Target, the acyl carrier protein of Coprothermobacter proteolyticus: MEREKIFQELKNILKDTVTVEEEEITMESDLVNDLNLDSLDLVDLALSVEQVFGFEFSDEQLQQIKTVKDVVDIIESNLYTK

Starting minibinder: NPESSVSKEEREEFRGEFFRIGFALKRGEDKEDVYKRAENLLKEVKAKGFLDKELINALKRIMKVAAQ

In silico complex, binder last:
Amino acid sequence: MEREKIFQELKNILKDTVTVEEEEITMESDLVNDLNLDSLDLVDLALSVEQVFGFEFSDEQLQQIKTVKDVVDIIESNLYTK
Amino acid sequence: NPESSVSKEEREEFRGEFFRIGFALKRGEDKEDVYKRAENLLKEVKAKGFLDKELINALKRIMKVAAQ
């Protein structure tokens, strides 16, 4: 799956899981500081990503979640290493 | 840093455990176990001086939901 398609799917998850506007979602967006997600929103996001893309975050990968790009990178990594 | 002697590795472990507790709650796992895990993590982060207010508040919310 190409990175652009991963990004579009992640945008859909964000819009469906948390209250964010599509135009605020960029690869550089900070999930907490720019998109105003709290800690439980991050849990919801991570769980939804697992379900949609069919992988499980490692503890190490959960540490790395800060921006939209971080999540795209993690998804890409899990899709290509499996 | 005034917030504690908490190492980077300990912070990562706290965050990982938080996510696992959150996943357990959202998946509808045993509420008594979820409550106890959240309570234990809350006690541990306070004892270590990891005073992240958002994390602490989120754990309290998990405990409140799990107690229902």

All structures and binding outcomes here are computed predictions rather than measurements.

## Round 1

Problem: In the binder, Phe18 rests on target Ser39 and Val43, Phe23 covers target Val43, Ala46, Leu47 and Leu62, and loop residue Ser5 makes no lasting contact. How does predicted binding shift, if at all, with S5G+F18M+F23M?

Solution: It shifts sharply downward, and the starting design remains the running best. No reliable binding pose emerges, so there are no new contacts to explain the loss.

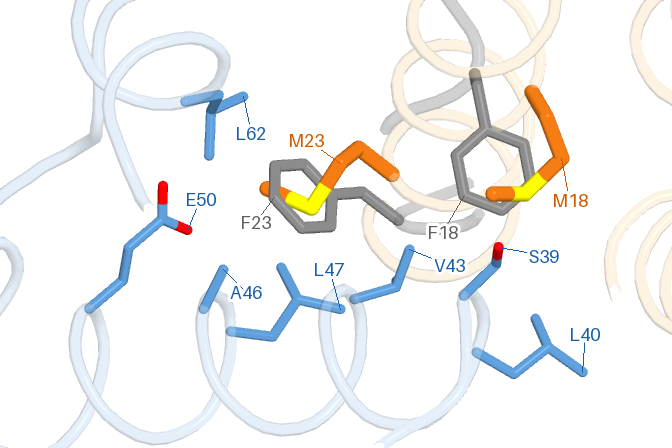
F23M and F18M near target Ser39, Val43 and Leu47, with old side chains gray, new ones orange and target residues blue. Only one of the repeated predictions is pictured each time, with dashes for its possible hydrogen bonds; a bond that most other predictions lack is treated as absent in the text.

## Round 2

Problem: Binder Phe18 on helix 1 and Glu54 on helix 3 both touch target Ser39, while Glu13 has no steady partner. What is the expected affinity change for E13K+F18G+E54Q?

Solution: A large decrease, with no dependable pose. Glycine removes a packing side chain and may also destabilize helix 1.

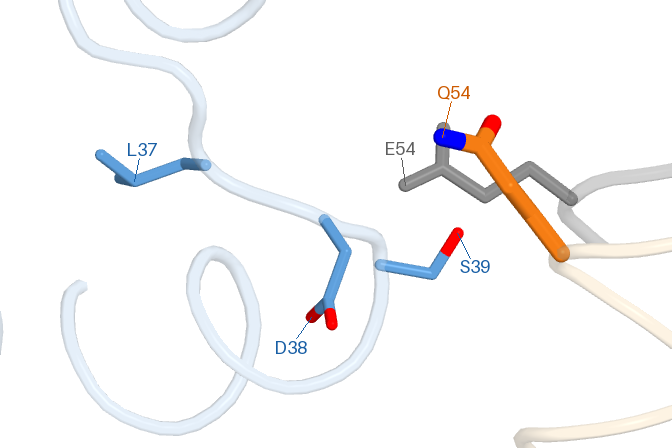
E54Q beside target Leu37, Asp38 and Ser39.

## Round 3

Problem: Binder Phe19 lies against target Leu42, Val43, Ala46 and Leu62, flanked on helix 1 by Phe18 and Phe23. Could F18L+F19W+F23W cost the binder some of its grip?

Solution: Yes, the predicted grip loosens greatly, and the binder's placement becomes uncertain. Two tryptophans may be too bulky for this hydrophobic patch.

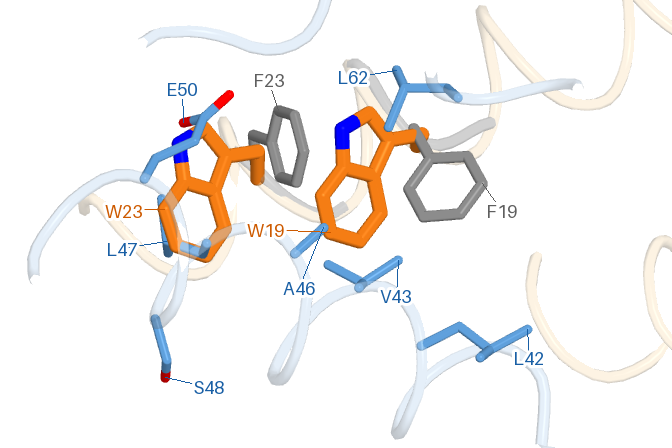
F23W and F19W overlaid on the earlier pose, near target Val43, Ala46 and Leu62.

## Round 4

Problem: Binder Arg15 hydrogen-bonds to the target backbone at Leu62 and Ile65. Binder Phe18 meets target Ser39 and Val43, and Ala58 grazes target Ser39 and Leu40. What does R15Q+F18V+A58L do to the strength of the complex?

Solution: It is predicted to weaken it severely, leaving no clear pose. Glutamine may fall short of the target backbone, and leucine may crowd helix 3 against the target.

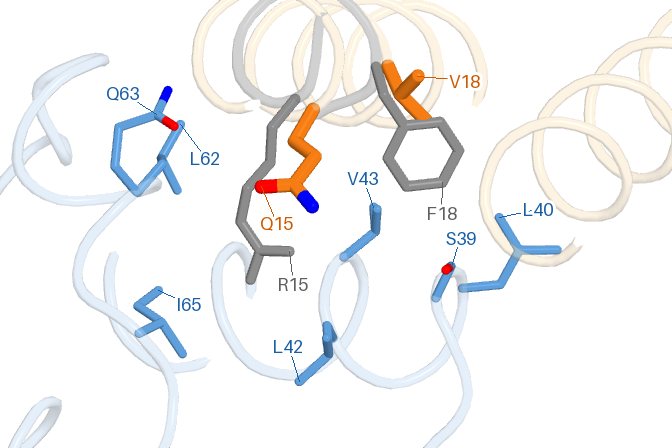
R15Q and F18V overlaid on the earlier pose, near target Ser39, Leu62 and Ile65.

## Round 5

Problem: Binder Arg27 forms a salt bridge with target Glu50, while Phe18 and Phe23 share target Val43. Up, down or flat: predicted binding after F18M+F23H+R27K?

Solution: Far down, without a settled pose. Lysine keeps the charge, but polar histidine may suit the hydrophobic patch poorly.

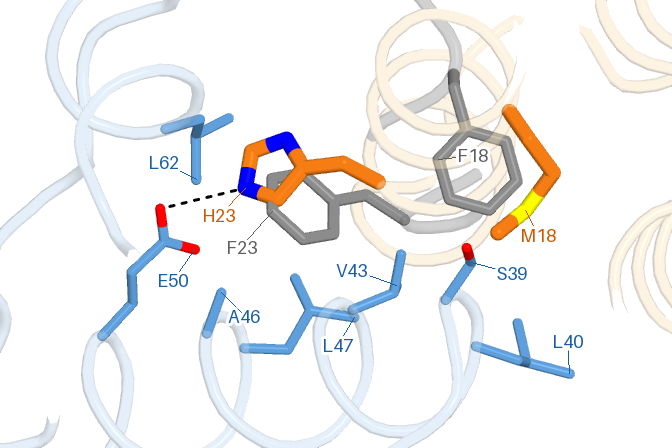
F23H and F18M near target Val43, Leu47 and Glu50.

## Round 6

Problem: Binder Arg27 pairs with target Glu50, and binder Glu54 and Ala58 sit by target Ser39. How does modelled binding shift with R27Q+E54D+A58L?

Solution: It shifts steeply downward, and no trustworthy pose results. Neutral glutamine cannot keep the salt bridge, though either helix 3 mutation could also be responsible.

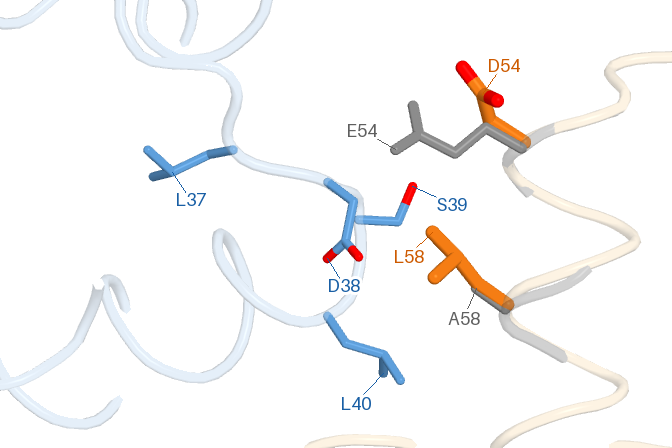
E54D and A58L overlaid on the earlier pose, near target Asp38, Ser39 and Leu40.

## Round 7

Problem: Binder Phe19 and Phe23 cover the target's hydrophobic patch, while Arg61 forms a salt bridge with target Asp38 and leans on target Leu40. What is the expected affinity change for F19L+F23V+R61N?

Solution: None to speak of, so the starting design stays the running best. Leu19 keeps target Leu42, Val43 and Leu62, Val23 reaches only target Leu62, and Asn61 loses contact. Elsewhere, binder Glu12 gains a salt bridge to target Lys66, which may offset some losses. Aromatic rings at 19 and 23 appear dispensable.

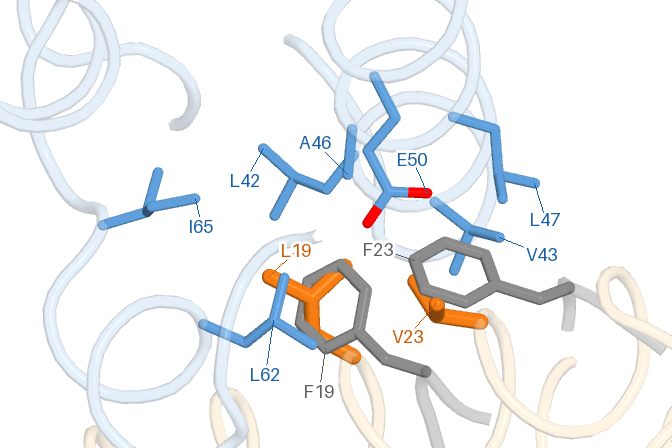
F19L and F23V near target Leu42, Val43 and Leu62.

## Round 8

Problem: Binder Phe19 and Phe23 both contact target Val43, Ala46 and Leu62, and Ala58 skims target Ser39 and Leu40. Could F19A+F23V+A58Q cost the binder some grip?

Solution: Yes, the modelled grip loosens drastically, with no reliable pose. Since round 7 tolerates Val23, the likelier causes are a cavity left by Ala19 or the extra bulk of Gln58.

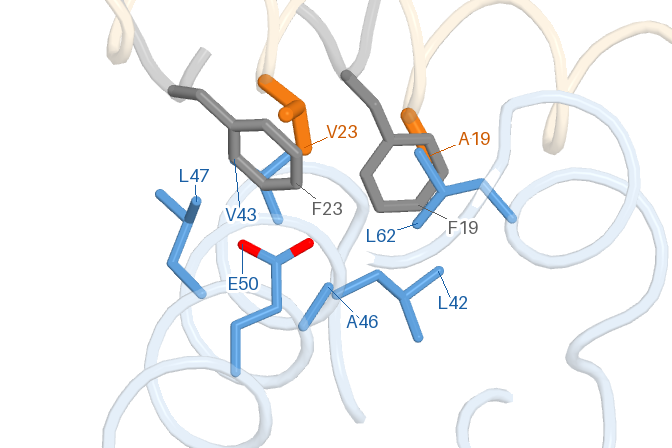
F23V and F19A near target Val43, Ala46 and Leu62.

## Round 9

Problem: Binder Glu12 touches target Gln63, Phe19 occupies the hydrophobic patch, and Ala58 just reaches target Ser39 and Leu40. What does E12Q+F19L+A58L do to the predicted strength of the complex?

Solution: It weakens it greatly, leaving the pose unresolved. Round 7 tolerates Leu19, so suspicion falls on Gln12 or, given the earlier losses, Leu58.

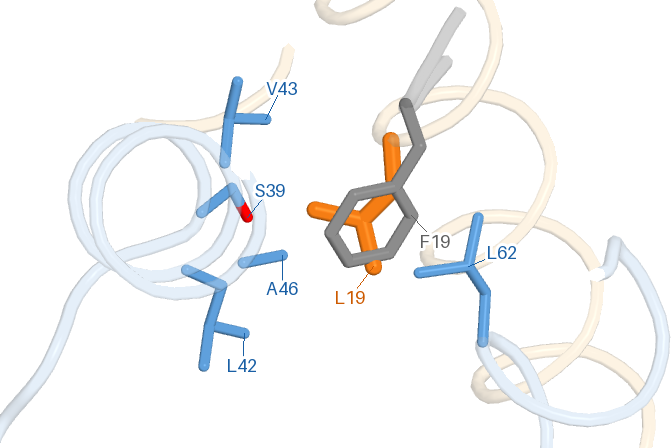
F19L near target Leu42, Val43 and Leu62.

## Round 10

Problem: Binder Glu12 meets target Gln63, Phe18 covers target Ser39 and Val43, and Arg61 pairs with target Asp38. Up, down or flat: computed binding after E12N+F18E+R61M?

Solution: Far down, with no convincing pose. Adding a negative charge while removing a positive one near target Asp38 probably suits this acidic surface badly.

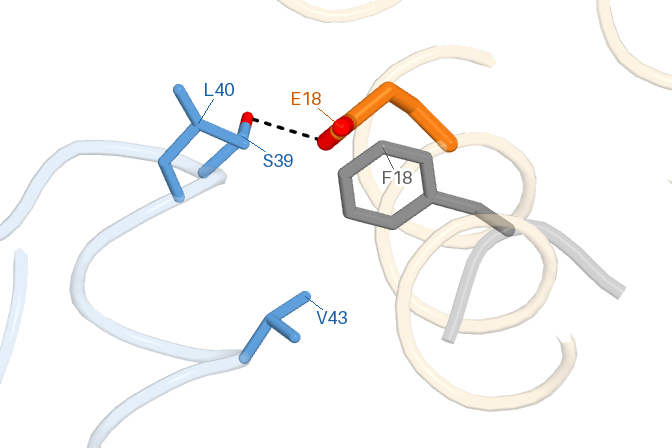
F18E beside target Ser39, Leu40 and Val43.

## Round 11

Problem: Binder Phe19 and Phe23 press on target Val43 and Leu62, and Arg61 engages target Asp38 and Leu40. Which way, if any, does predicted binding shift with F19E+F23L+R61F?

Solution: It shifts far downward, and the binder finds no definite position. Burying the charge of Glu19 among hydrophobic side chains is a plausible cause.

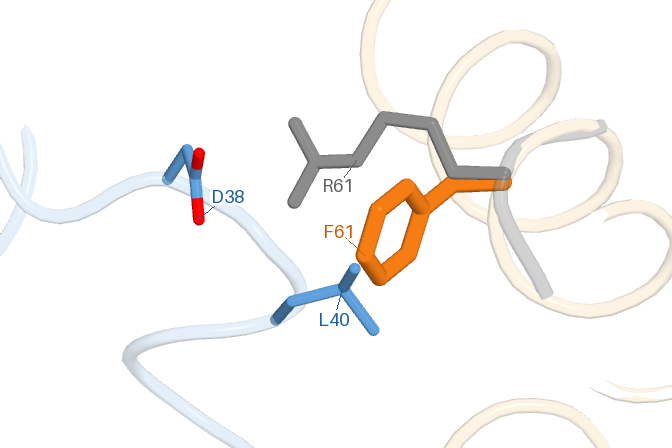
R61F overlaid on the earlier pose, beside target Asp38 and Leu40.

## Round 12

Problem: Binder Glu12 rests on target Gln63, Glu13 has no steady partner, and Phe19 contacts target Leu42, Val43, Ala46 and Leu62. What is the expected affinity change for E12D+E13D+F19M?

Solution: A decrease. Asp12 forms a salt bridge with target Lys66, Asp13 brushes target Gln63, and Met19 keeps the old partners except target Ala46. However, binder Arg15 loses its hydrogen bond to target Leu62, and Arg61 its bridge to target Asp38. These losses may outweigh the gains, though round 7 absorbs similar ones.

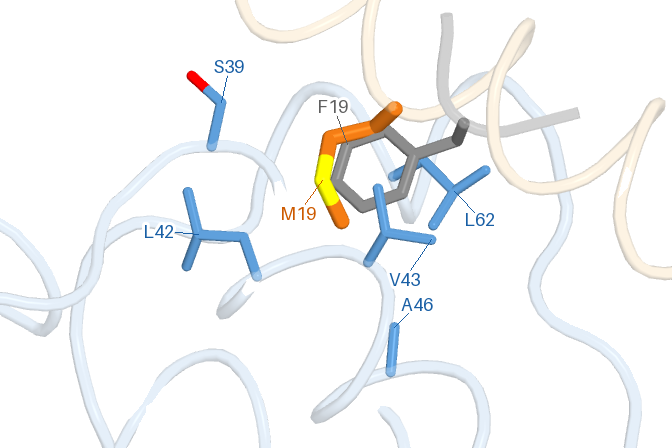
F19M near target Leu42, Val43, Ala46 and Leu62.

## Round 13

Problem: Binder Arg11 grazes target Gln63, Phe19 sits in the hydrophobic patch, and Glu54 lies against target Ser39. Could R11V+F19I+E54I loosen the binder's grip?

Solution: Yes, the predicted grip is far looser, with no clear pose. Isoleucine branches close to the backbone and may fit poorly at 19, while at 54 it offers the target's serine no polar partner.

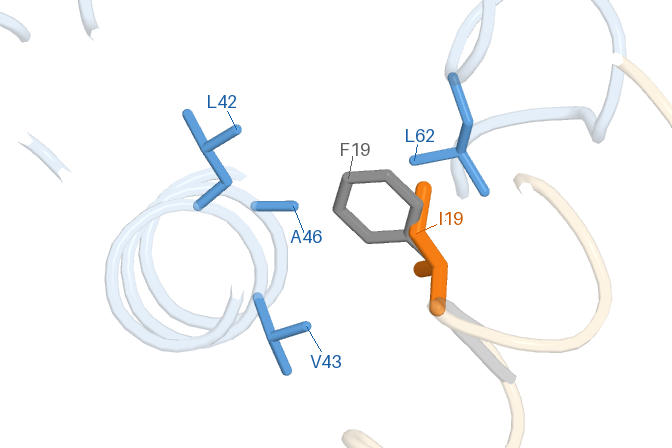
F19I overlaid on the earlier pose, near target Leu42, Val43 and Leu62.

## Round 14

Problem: Binder Glu54 and, more lightly, Ala58 touch target Ser39, while Glu13 makes no lasting contact. What does E13D+E54R+A58I do to the modelled strength of the complex?

Solution: It weakens it severely, and no dependable pose remains. Arginine might seem suited to nearby target Asp38, but this part of helix 3 may lack room for larger side chains.

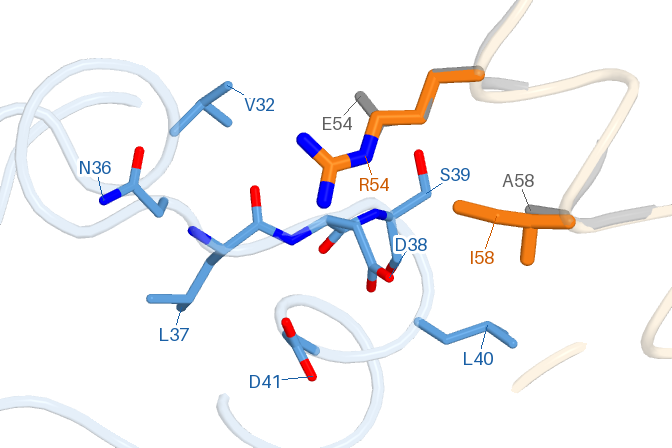
E54R and A58I overlaid on the earlier pose, near target Asp38, Ser39 and Leu40.

## Round 15

Problem: On helix 1, binder Gly16 only brushes target Asp59, while Phe19 and Phe23 cover the patch around target Val43, Ala46 and Leu62. Up, down or flat: predicted binding after G16V+F19L+F23M?

Solution: Up, and all three mutations enter the new running best. Val16 nestles against target Asp59, Leu62 and Gln63, Leu19 holds target Leu42, Val43 and Leu62, and Met23 lies along target Ala46, Leu47 and Glu50. Binder Arg20 gains contact with target Leu62, although Arg61 lets go of target Asp38 and Leu40. Valine plausibly fills space that glycine leaves empty, but its contribution is not isolated.

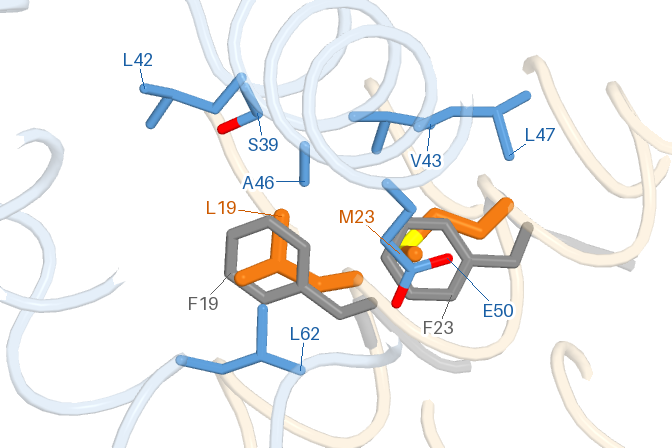
F23M and F19L near target Val43, Leu47, Glu50 and Leu62.

## Round 16

Problem: In the running best, Glu54 hydrogen-bonds to the backbone and side chain of target Ser39, close to the like charge of target Asp38. Binder Ser5 and Ala47, the latter on helix 2, have no steady target contact. How does predicted binding shift with S5G+A47E+E54F?

Solution: It shifts sharply downward, so the round 15 design stays. Gly5, Glu47 and Phe54 all lack lasting contact, although binder Phe18 picks up target Leu40 and Lys26 picks up target Leu47. Losing the hydrogen bonds probably costs more than easing the repulsion returns, though the other mutations may contribute.

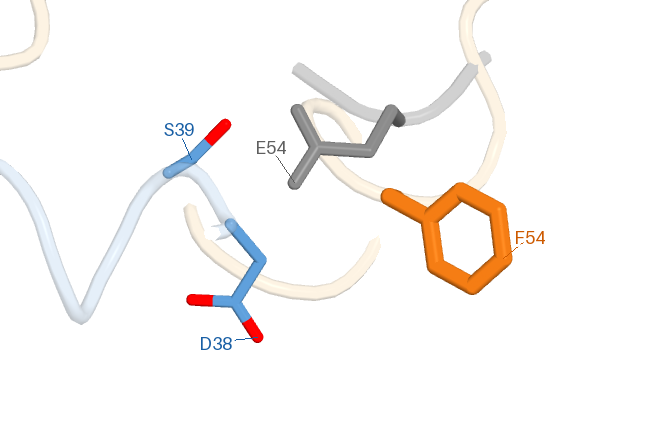
E54F beside target Asp38 and Ser39.

## Round 17

Problem: Binder Phe18 rests on target Ser39 and Val43, while Asn1 at the chain's start and Val65 on helix 3 make no steady contact. What is the expected affinity change for N1S+F18M+V65M?

Solution: An increase, and all three mutations are kept. Met18 touches only target Ser39, and Ser1 and Met65 gain no lasting partners. Binder Met23 leaves target Glu50, but Arg61 regains its salt bridge to target Asp38 and its packing against target Leu40. A flexible side chain at 18 may let helix 3 settle, though F18M also appears in the losses of rounds 1 and 5, so any benefit seems to depend on context.

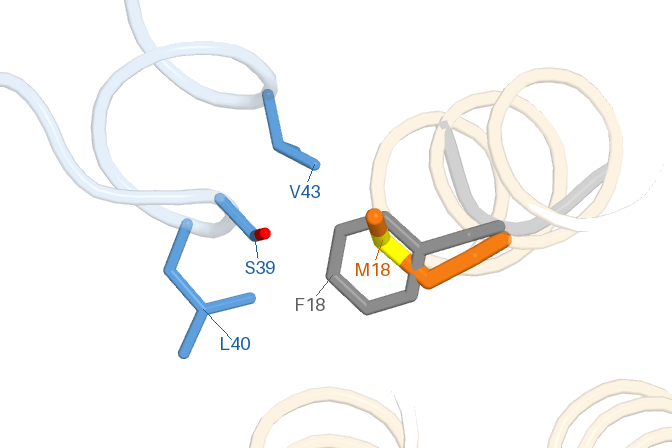
F18M near target Ser39, Leu40 and Val43.

## What the predictions favor

The overall best is the round 17 design, carrying N1S+G16V+F18M+F19L+F23M+V65M, and it is predicted to bind far better than the start.

Final sequence: SPESSVSKEEREEFRVEMLRIGMALKRGEDKEDVYKRAENLLKEVKAKGFLDKELINALKRIMKMAAQ

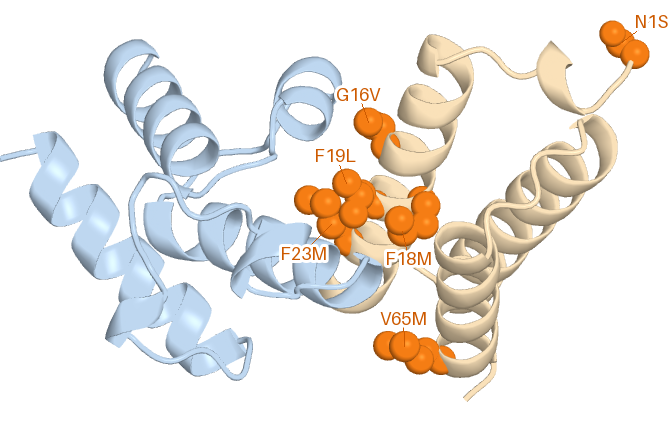
The final complex, with the target pale blue, the binder pale orange and side chains that differ from the start as orange spheres.

The predictions favor medium-sized hydrophobic side chains along binder helix 1: Val16 against target Leu62 and its neighbors, Met18 on target Ser39, Leu19 on target Leu42 and Val43, and Met23 on target Val43 and Ala46. Around this core they favor positive charges, with binder Arg20, Lys26, Arg27 and Arg61 pairing with target Asp59, Asp44, Glu50 and Asp38, respectively. On helix 3, Glu54 supplies hydrogen bonds to target Ser39, and Ile62 covers target Leu40.

Because the mutations come in groups, the warnings are inferences. The predictions disfavor acidic or very small residues at binder positions 18 and 19, paired tryptophans at 19 and 23, replacing Glu54, and enlarging Ala58.